Biochemist: The target is the antirestriction protein ArdA from Aeromonas: MRTIAEICAAIEAAANHTTDESICIRWCALGGGHWVWLNAEDVADAGSLSDWLEQYAGLEEDELAFINNQDWELVDDEGGLVGEFCEYSCGWGCFNCDEYIKAREALEESGLELEAFKAGLALGIPADKVGEAYRGGYDSDEDFAQQLWEDCGYLSEMPEFAQNYIDWEAVARDLMINDFQEEDGHYFDRNW

The starting minibinder is: MDVFEIRRERRKKKLLKPLRRIFFYSAPDYFEKNGVDDDTANAVYRLIDELIKLVVDIYFFLRS

All structures and binding effects here are computed, not measured.

What happens when the binder's Lys14 goes to His, Phe31 to Leu and Ala41 to Arg?

Structural biologist: Lys14 grazes the target's Asp184, while Phe31 rests on its Gly32 and Ala41 brushes that glycine. The modelled interface deteriorates sharply. No reliable binding mode emerges, and no single change can be blamed.

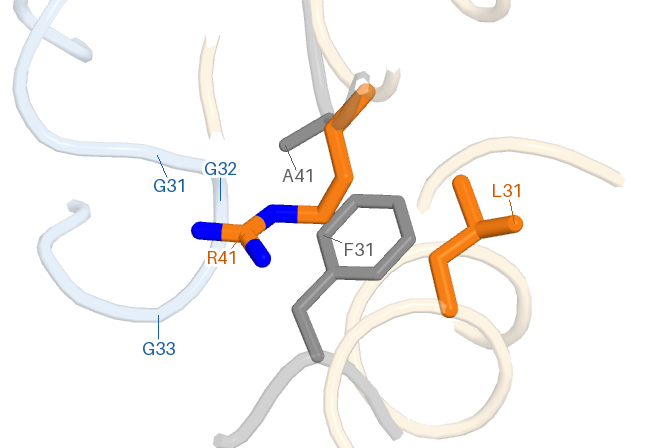
Ala41 to Arg and Phe31 to Leu near target Gly31, Gly32 and Gly33, with old side chains gray, new ones orange and target residues blue. Only one of the repeated predictions is pictured each time, with dashes for its possible hydrogen bonds; the discussion ignores those that don't recur across predictions.

Biochemist: What about Lys53 to Tyr?

Structural biologist: Lys53 lies against the target's Ser89. This candidate is expected to be a weaker binder. The tyrosine hydrogen-bonds to the backbone of target Tyr88 and Ser89 and reaches Cys90, so the contacts don't explain the decline.

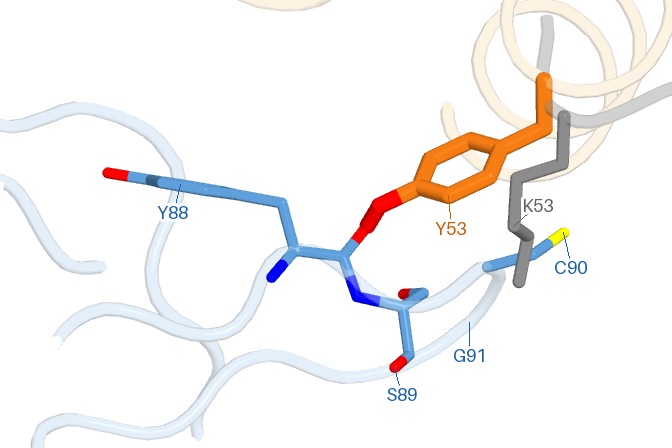
Lys53 to Tyr beside target Tyr88, Ser89 and Cys90.

Biochemist: Val3 to Ile with Asn42 to Asp?

Structural biologist: Val3 has no lasting contact, while Asn42 hydrogen-bonds to the target's Arg26 and Cys28 backbone. The pair underperforms in silico. Ile3 skims target Leu123 and Trp192. Asp42 forms a salt bridge with Arg26 but lets go of Cys28, and binder Tyr45 loses hydrogen bonds to target Gly32 and Trp35. Aspartate lacks asparagine's hydrogen-bond donor, which may contribute.

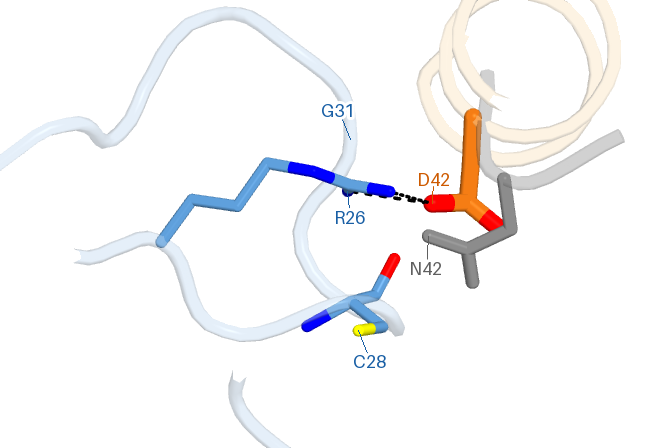
Asn42 to Asp near target Arg26 and Cys28.

Biochemist: Phe24 to Val, Tyr25 to Phe and Lys53 to Arg?

Structural biologist: Both rings lean on the target's Trp35, Tyr25 also hydrogen-bonds to its Asp76, and Lys53 meets its Ser89. The modelled interaction gets much weaker, with no dependable placement. Losing the tyrosine hydroxyl is one possible cause.

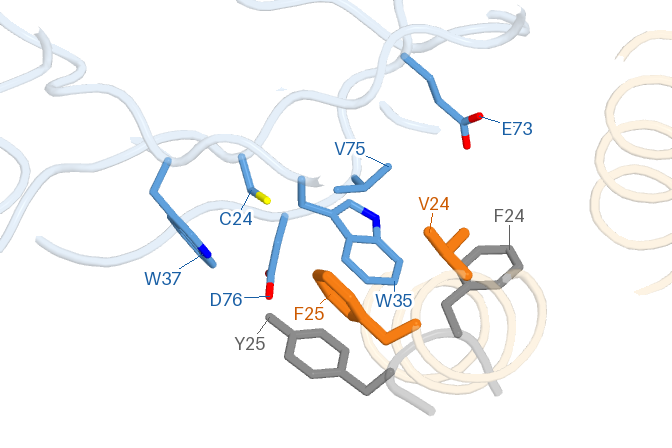
Tyr25 to Phe and Phe24 to Val around target Trp35 and Asp76.

Biochemist: Arg46 to Phe?

Structural biologist: Arg46, on the second helix, forms a salt bridge with the target's Glu73 but sits near its positively charged Arg26. The modelled interface improves, and this becomes the parent sequence. Phe46 makes no steady contact here, so the gain probably reflects relief of charge repulsion.

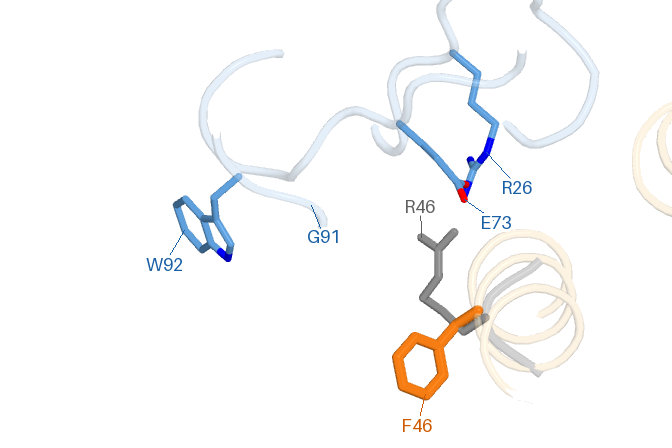
Arg46 to Phe near target Arg26, Glu73 and Trp92.

Biochemist: Phe24 to Met with Ala41 to Val?

Structural biologist: In this parent, Phe24 covers the target's Trp35, Glu73 and Val75, and Ala41 brushes its Gly32. The pair is predicted to be strongly deleterious. Without a trustworthy complex, the cause is unclear.

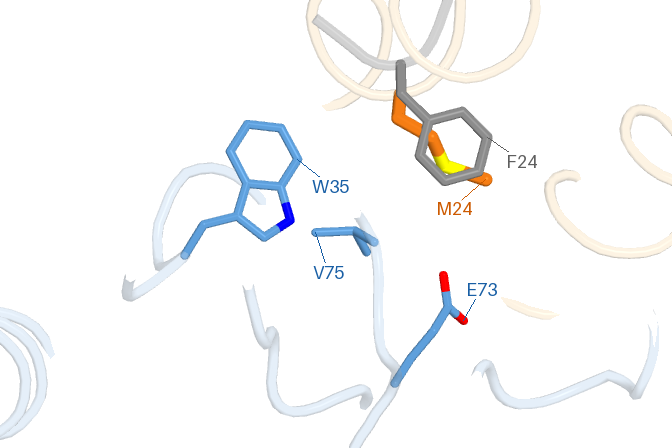
Phe24 to Met beside target Trp35, Glu73 and Val75.

Biochemist: Val3 to Leu with Phe24 to Leu?

Structural biologist: Val3 lightly contacts the target's Leu123, Gly124 and Trp192, and Phe24 sits on the Trp35 patch. A much weaker binder is expected. The candidate finds no convincing position in this background, though both side chains remain hydrophobic.

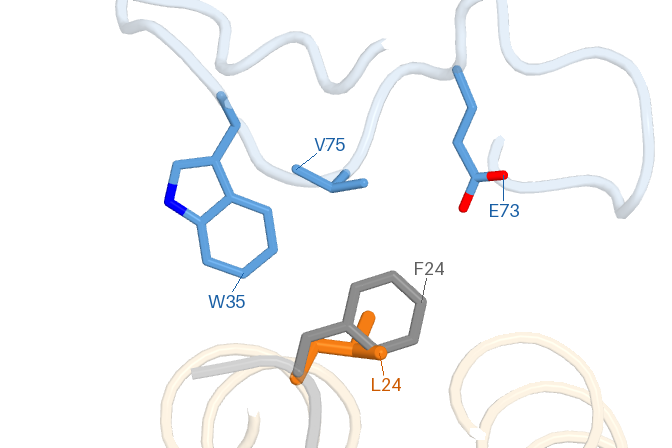
Phe24 to Leu beside target Trp35, Glu73 and Val75.

Biochemist: Arg10 to Pro with Phe24 to Asn?

Structural biologist: Arg10 pairs with the target's Glu84 and hydrogen-bonds to its Leu121 backbone, while Phe24 covers its Trp35. The modelled interaction gets far weaker, and the docking is uncertain. Proline may disrupt the first helix, and asparagine probably suits a hydrophobic patch poorly.

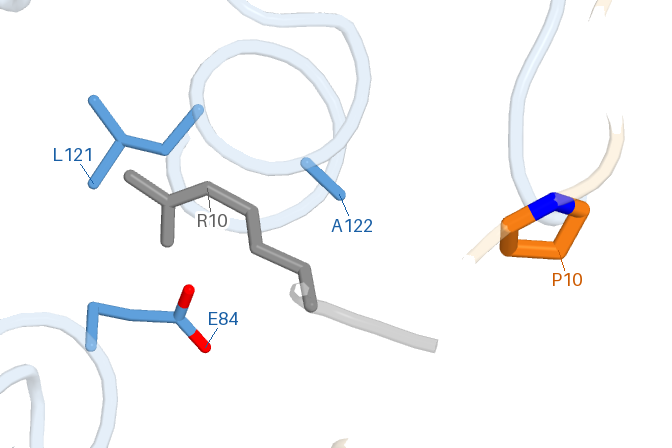
Arg10 to Pro, overlaid on the earlier design's pose, near target Glu84, Leu121 and Ala122.

Biochemist: Phe46 back to Arg, with Asp49 to Ser and Lys53 to Tyr?

Structural biologist: Phe46 has no stable partner, Asp49 sits near the target's similarly charged Glu73, and Lys53 hydrogen-bonds to its Ser89 backbone. The combination underperforms in silico. Arg46, Ser49 and Tyr53 touch target Trp92, Gly91 and Ser89 respectively, while binder Tyr45 loses its hydrogen bond to target Trp35. Restoring arginine plausibly undoes the earlier gain.

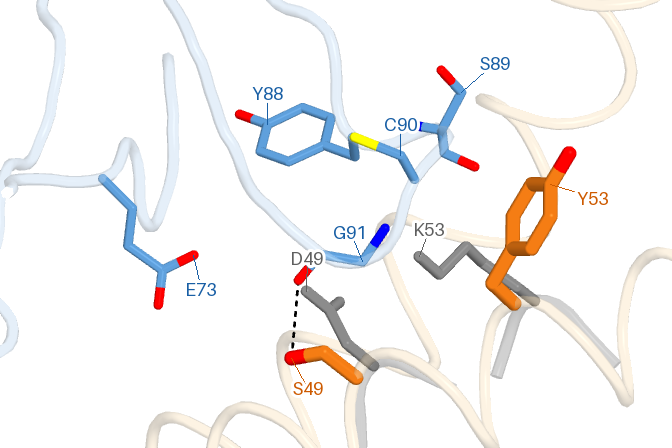
Lys53 to Tyr and Asp49 to Ser near target Glu73, Ser89 and Gly91.

Biochemist: Tyr25 to Arg with Phe31 to Gln?

Structural biologist: Tyr25 engages the target's Trp35 and Asp76, and Phe31 its Gly32. The modelled interface deteriorates badly, leaving no credible arrangement. Arginine could in principle pair with Asp76, but losing the aromatic rings may cost more.

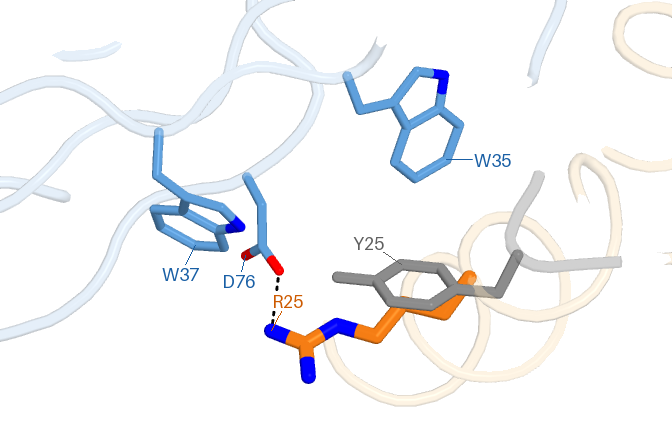
Tyr25 to Arg near target Trp35, Trp37 and Asp76.

Biochemist: Arg7 to Phe, Arg10 to Tyr and Asp49 to Gln?

Structural biologist: Arg7 lies against the target's Leu123, Arg10 holds its Glu84 and Leu121, and Asp49 neighbors its Glu73. These changes are predicted to be highly deleterious. No clear complex forms, perhaps because positive charges facing an acidic target are gone.

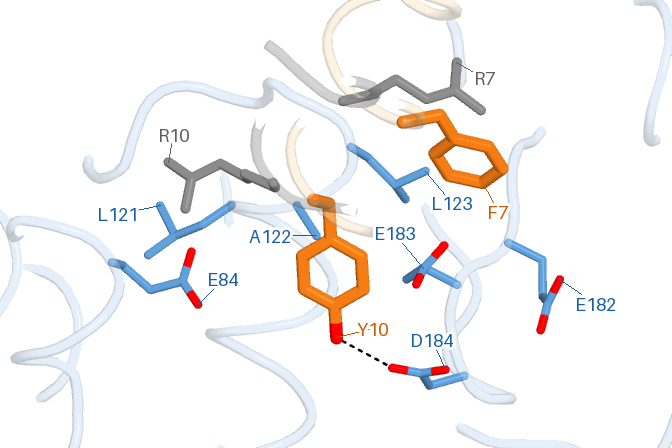
Arg10 to Tyr and Arg7 to Phe near target Glu84, Leu123 and Glu183.

Biochemist: Phe61 to Lys?

Structural biologist: Phe61, near the end of the second helix, makes no consistent target contact. The candidate underperforms severely in silico. Lysine makes none either, so contacts offer no explanation; an effect on the binder's own fold is possible.

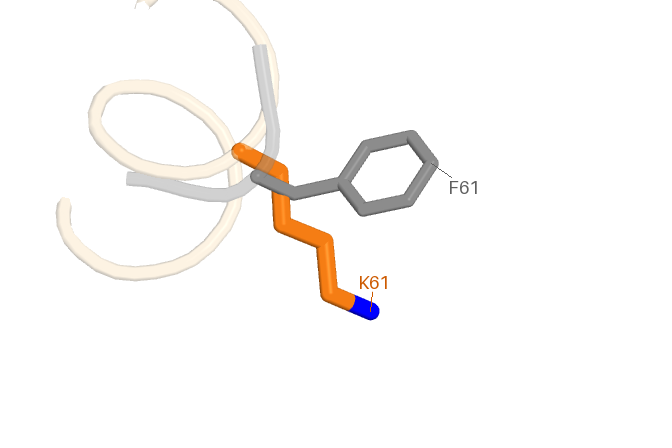
Phe61 to Lys, with no target residue close enough to draw.

Biochemist: Ile6 to Leu?

Structural biologist: Ile6 just reaches the target's Gly124. The modelled interaction gets much weaker. Leu6 grazes target Ala122, Leu123 and Gly124, but binder Arg10 loses its hydrogen bond to target Leu121, and binder Phe31 leaves target Gly32. The different branching may shift how the helix sits.

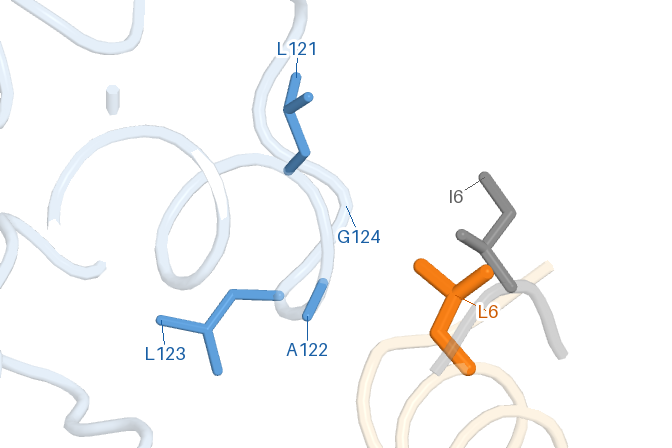
Ile6 to Leu beside target Ala122, Leu123 and Gly124.

Biochemist: Pro28 to Lys with Lys53 to Tyr?

Structural biologist: Pro28 touches the target's Trp35, and Lys53 its Ser89. This candidate is expected to be a stronger binder and becomes the parent sequence. Lys28 lies along target Gly33 and Trp35, Tyr53 hydrogen-bonds to the target's Tyr88 backbone, and binder Ile6 settles against target Gly124. Lysine's long chain may suit the tryptophan ring. Tyr53 alone was unfavorable earlier, which hints at Lys28, but that change is never tested separately.

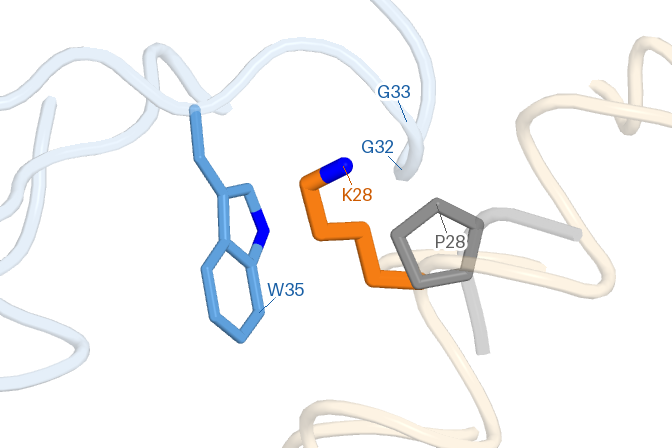
Pro28 to Lys near target Gly33 and Trp35.

Biochemist: Val3 to Leu, Phe24 to Leu and Asp49 to Ser?

Structural biologist: Val3 now rests on the target's Trp192, Phe24 on its Trp35 and Val75, and Asp49 remains near its Glu73. The trio outperforms the parent sequence in silico and replaces it. Leu3 contacts target Gly124 and Trp192, and Leu24 keeps Trp35. Ser49 hydrogen-bonds to Glu73, which also gains a salt bridge from binder Arg20. Trading repulsion for a hydrogen bond plausibly helps. Still, these leucines and this serine all appeared in unfavorable candidates, so context seems to matter.

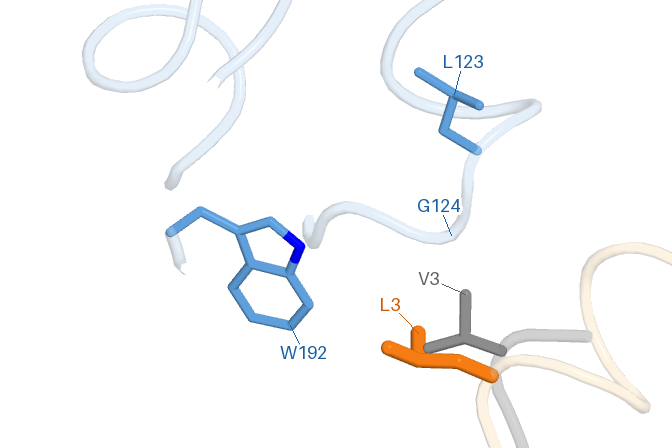
Val3 to Leu near target Leu123, Gly124 and Trp192.

Biochemist: Lys17 to Ile with Glu50 to Gln?

Structural biologist: Lys17 forms a salt bridge with the target's Asp77, and Glu50 skims its Cys90 and Gly91. The modelled interface deteriorates. Ile17 leans on target Tyr88 instead, Gln50 stays marginal, and binder Arg7, Arg10 and Phe46 lose some packing. The missing salt bridge is a likely contributor.

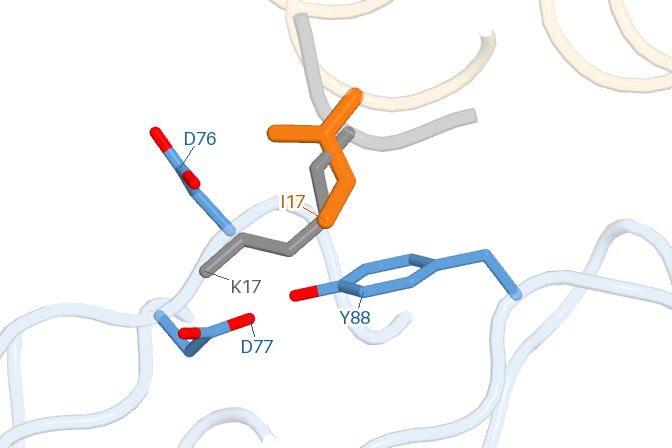
Lys17 to Ile near target Asp77 and Tyr88.

Biochemist: Lys17 to Asn, Arg21 to Asn and Leu24 to Lys?

Structural biologist: Lys17 and Arg21 pair with the target's Asp77 and Asp76 respectively, and Leu24 touches its Trp35. A far weaker binder is expected, with no reliable docking. Removing those salt bridges while putting charge on a hydrophobic patch could account for it.

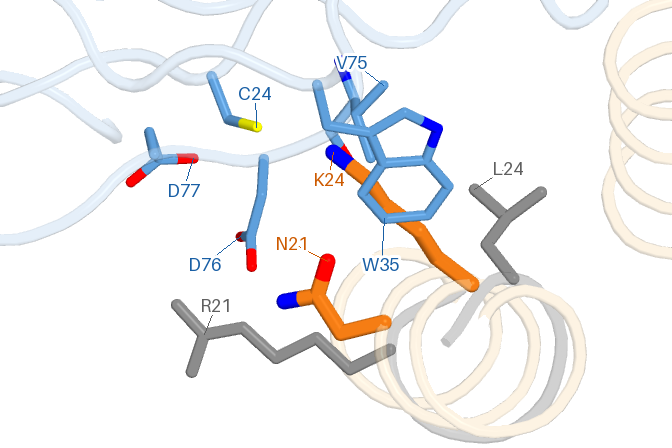
Arg21 to Asn and Leu24 to Lys, overlaid on the earlier design's pose, near target Trp35, Asp76 and Asp77.

Biochemist: Which design is best overall?

Structural biologist: The one carrying Val3 to Leu, Phe24 to Leu, Pro28 to Lys, Arg46 to Phe, Asp49 to Ser and Lys53 to Tyr. Its modelled interface is confident and greatly improved over the start.

Its sequence is: MDLFEIRRERRKKKLLKPLRRIFLYSAKDYFEKNGVDDDTANAVYFLISELIYLVVDIYFFLRS

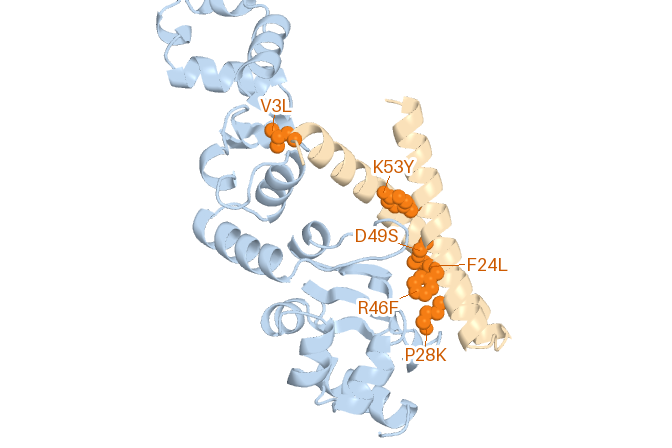
The final complex, with the target pale blue, the binder pale orange and side chains differing from the start as orange spheres.

Biochemist: What does this target want from a binder?

Structural biologist: The predictions favor a positively charged first helix, with binder Arg10, Lys14, Lys17, Arg20 and Arg21 meeting the target's Glu84, Glu183 and Asp184, Asp77, Glu73 and Asp76. Binder Arg7 and Lys13 add hydrogen bonds to the target's backbone. The target's Trp35 is best surrounded by a hydrophobic residue at binder position 24, tyrosines at 25 and 45, and Lys28, while binder Leu3 covers target Trp192.

On the second helix, they favor neutral side chains near the target's Arg26 and Glu73: Asn42 and Ser49 for hydrogen bonds, and Phe46, which in the final model nestles among target Arg26, Trp72 and Trp92. Binder Tyr53 fits by target Ser89 and Cys90, but is favorable only in combination.

They argue against placing like charges together, stripping the first helix of its salt bridges, or putting polar residues at position 24. They also favor keeping binder Ile6 and Phe61, whose sparse contacts understate their apparent importance.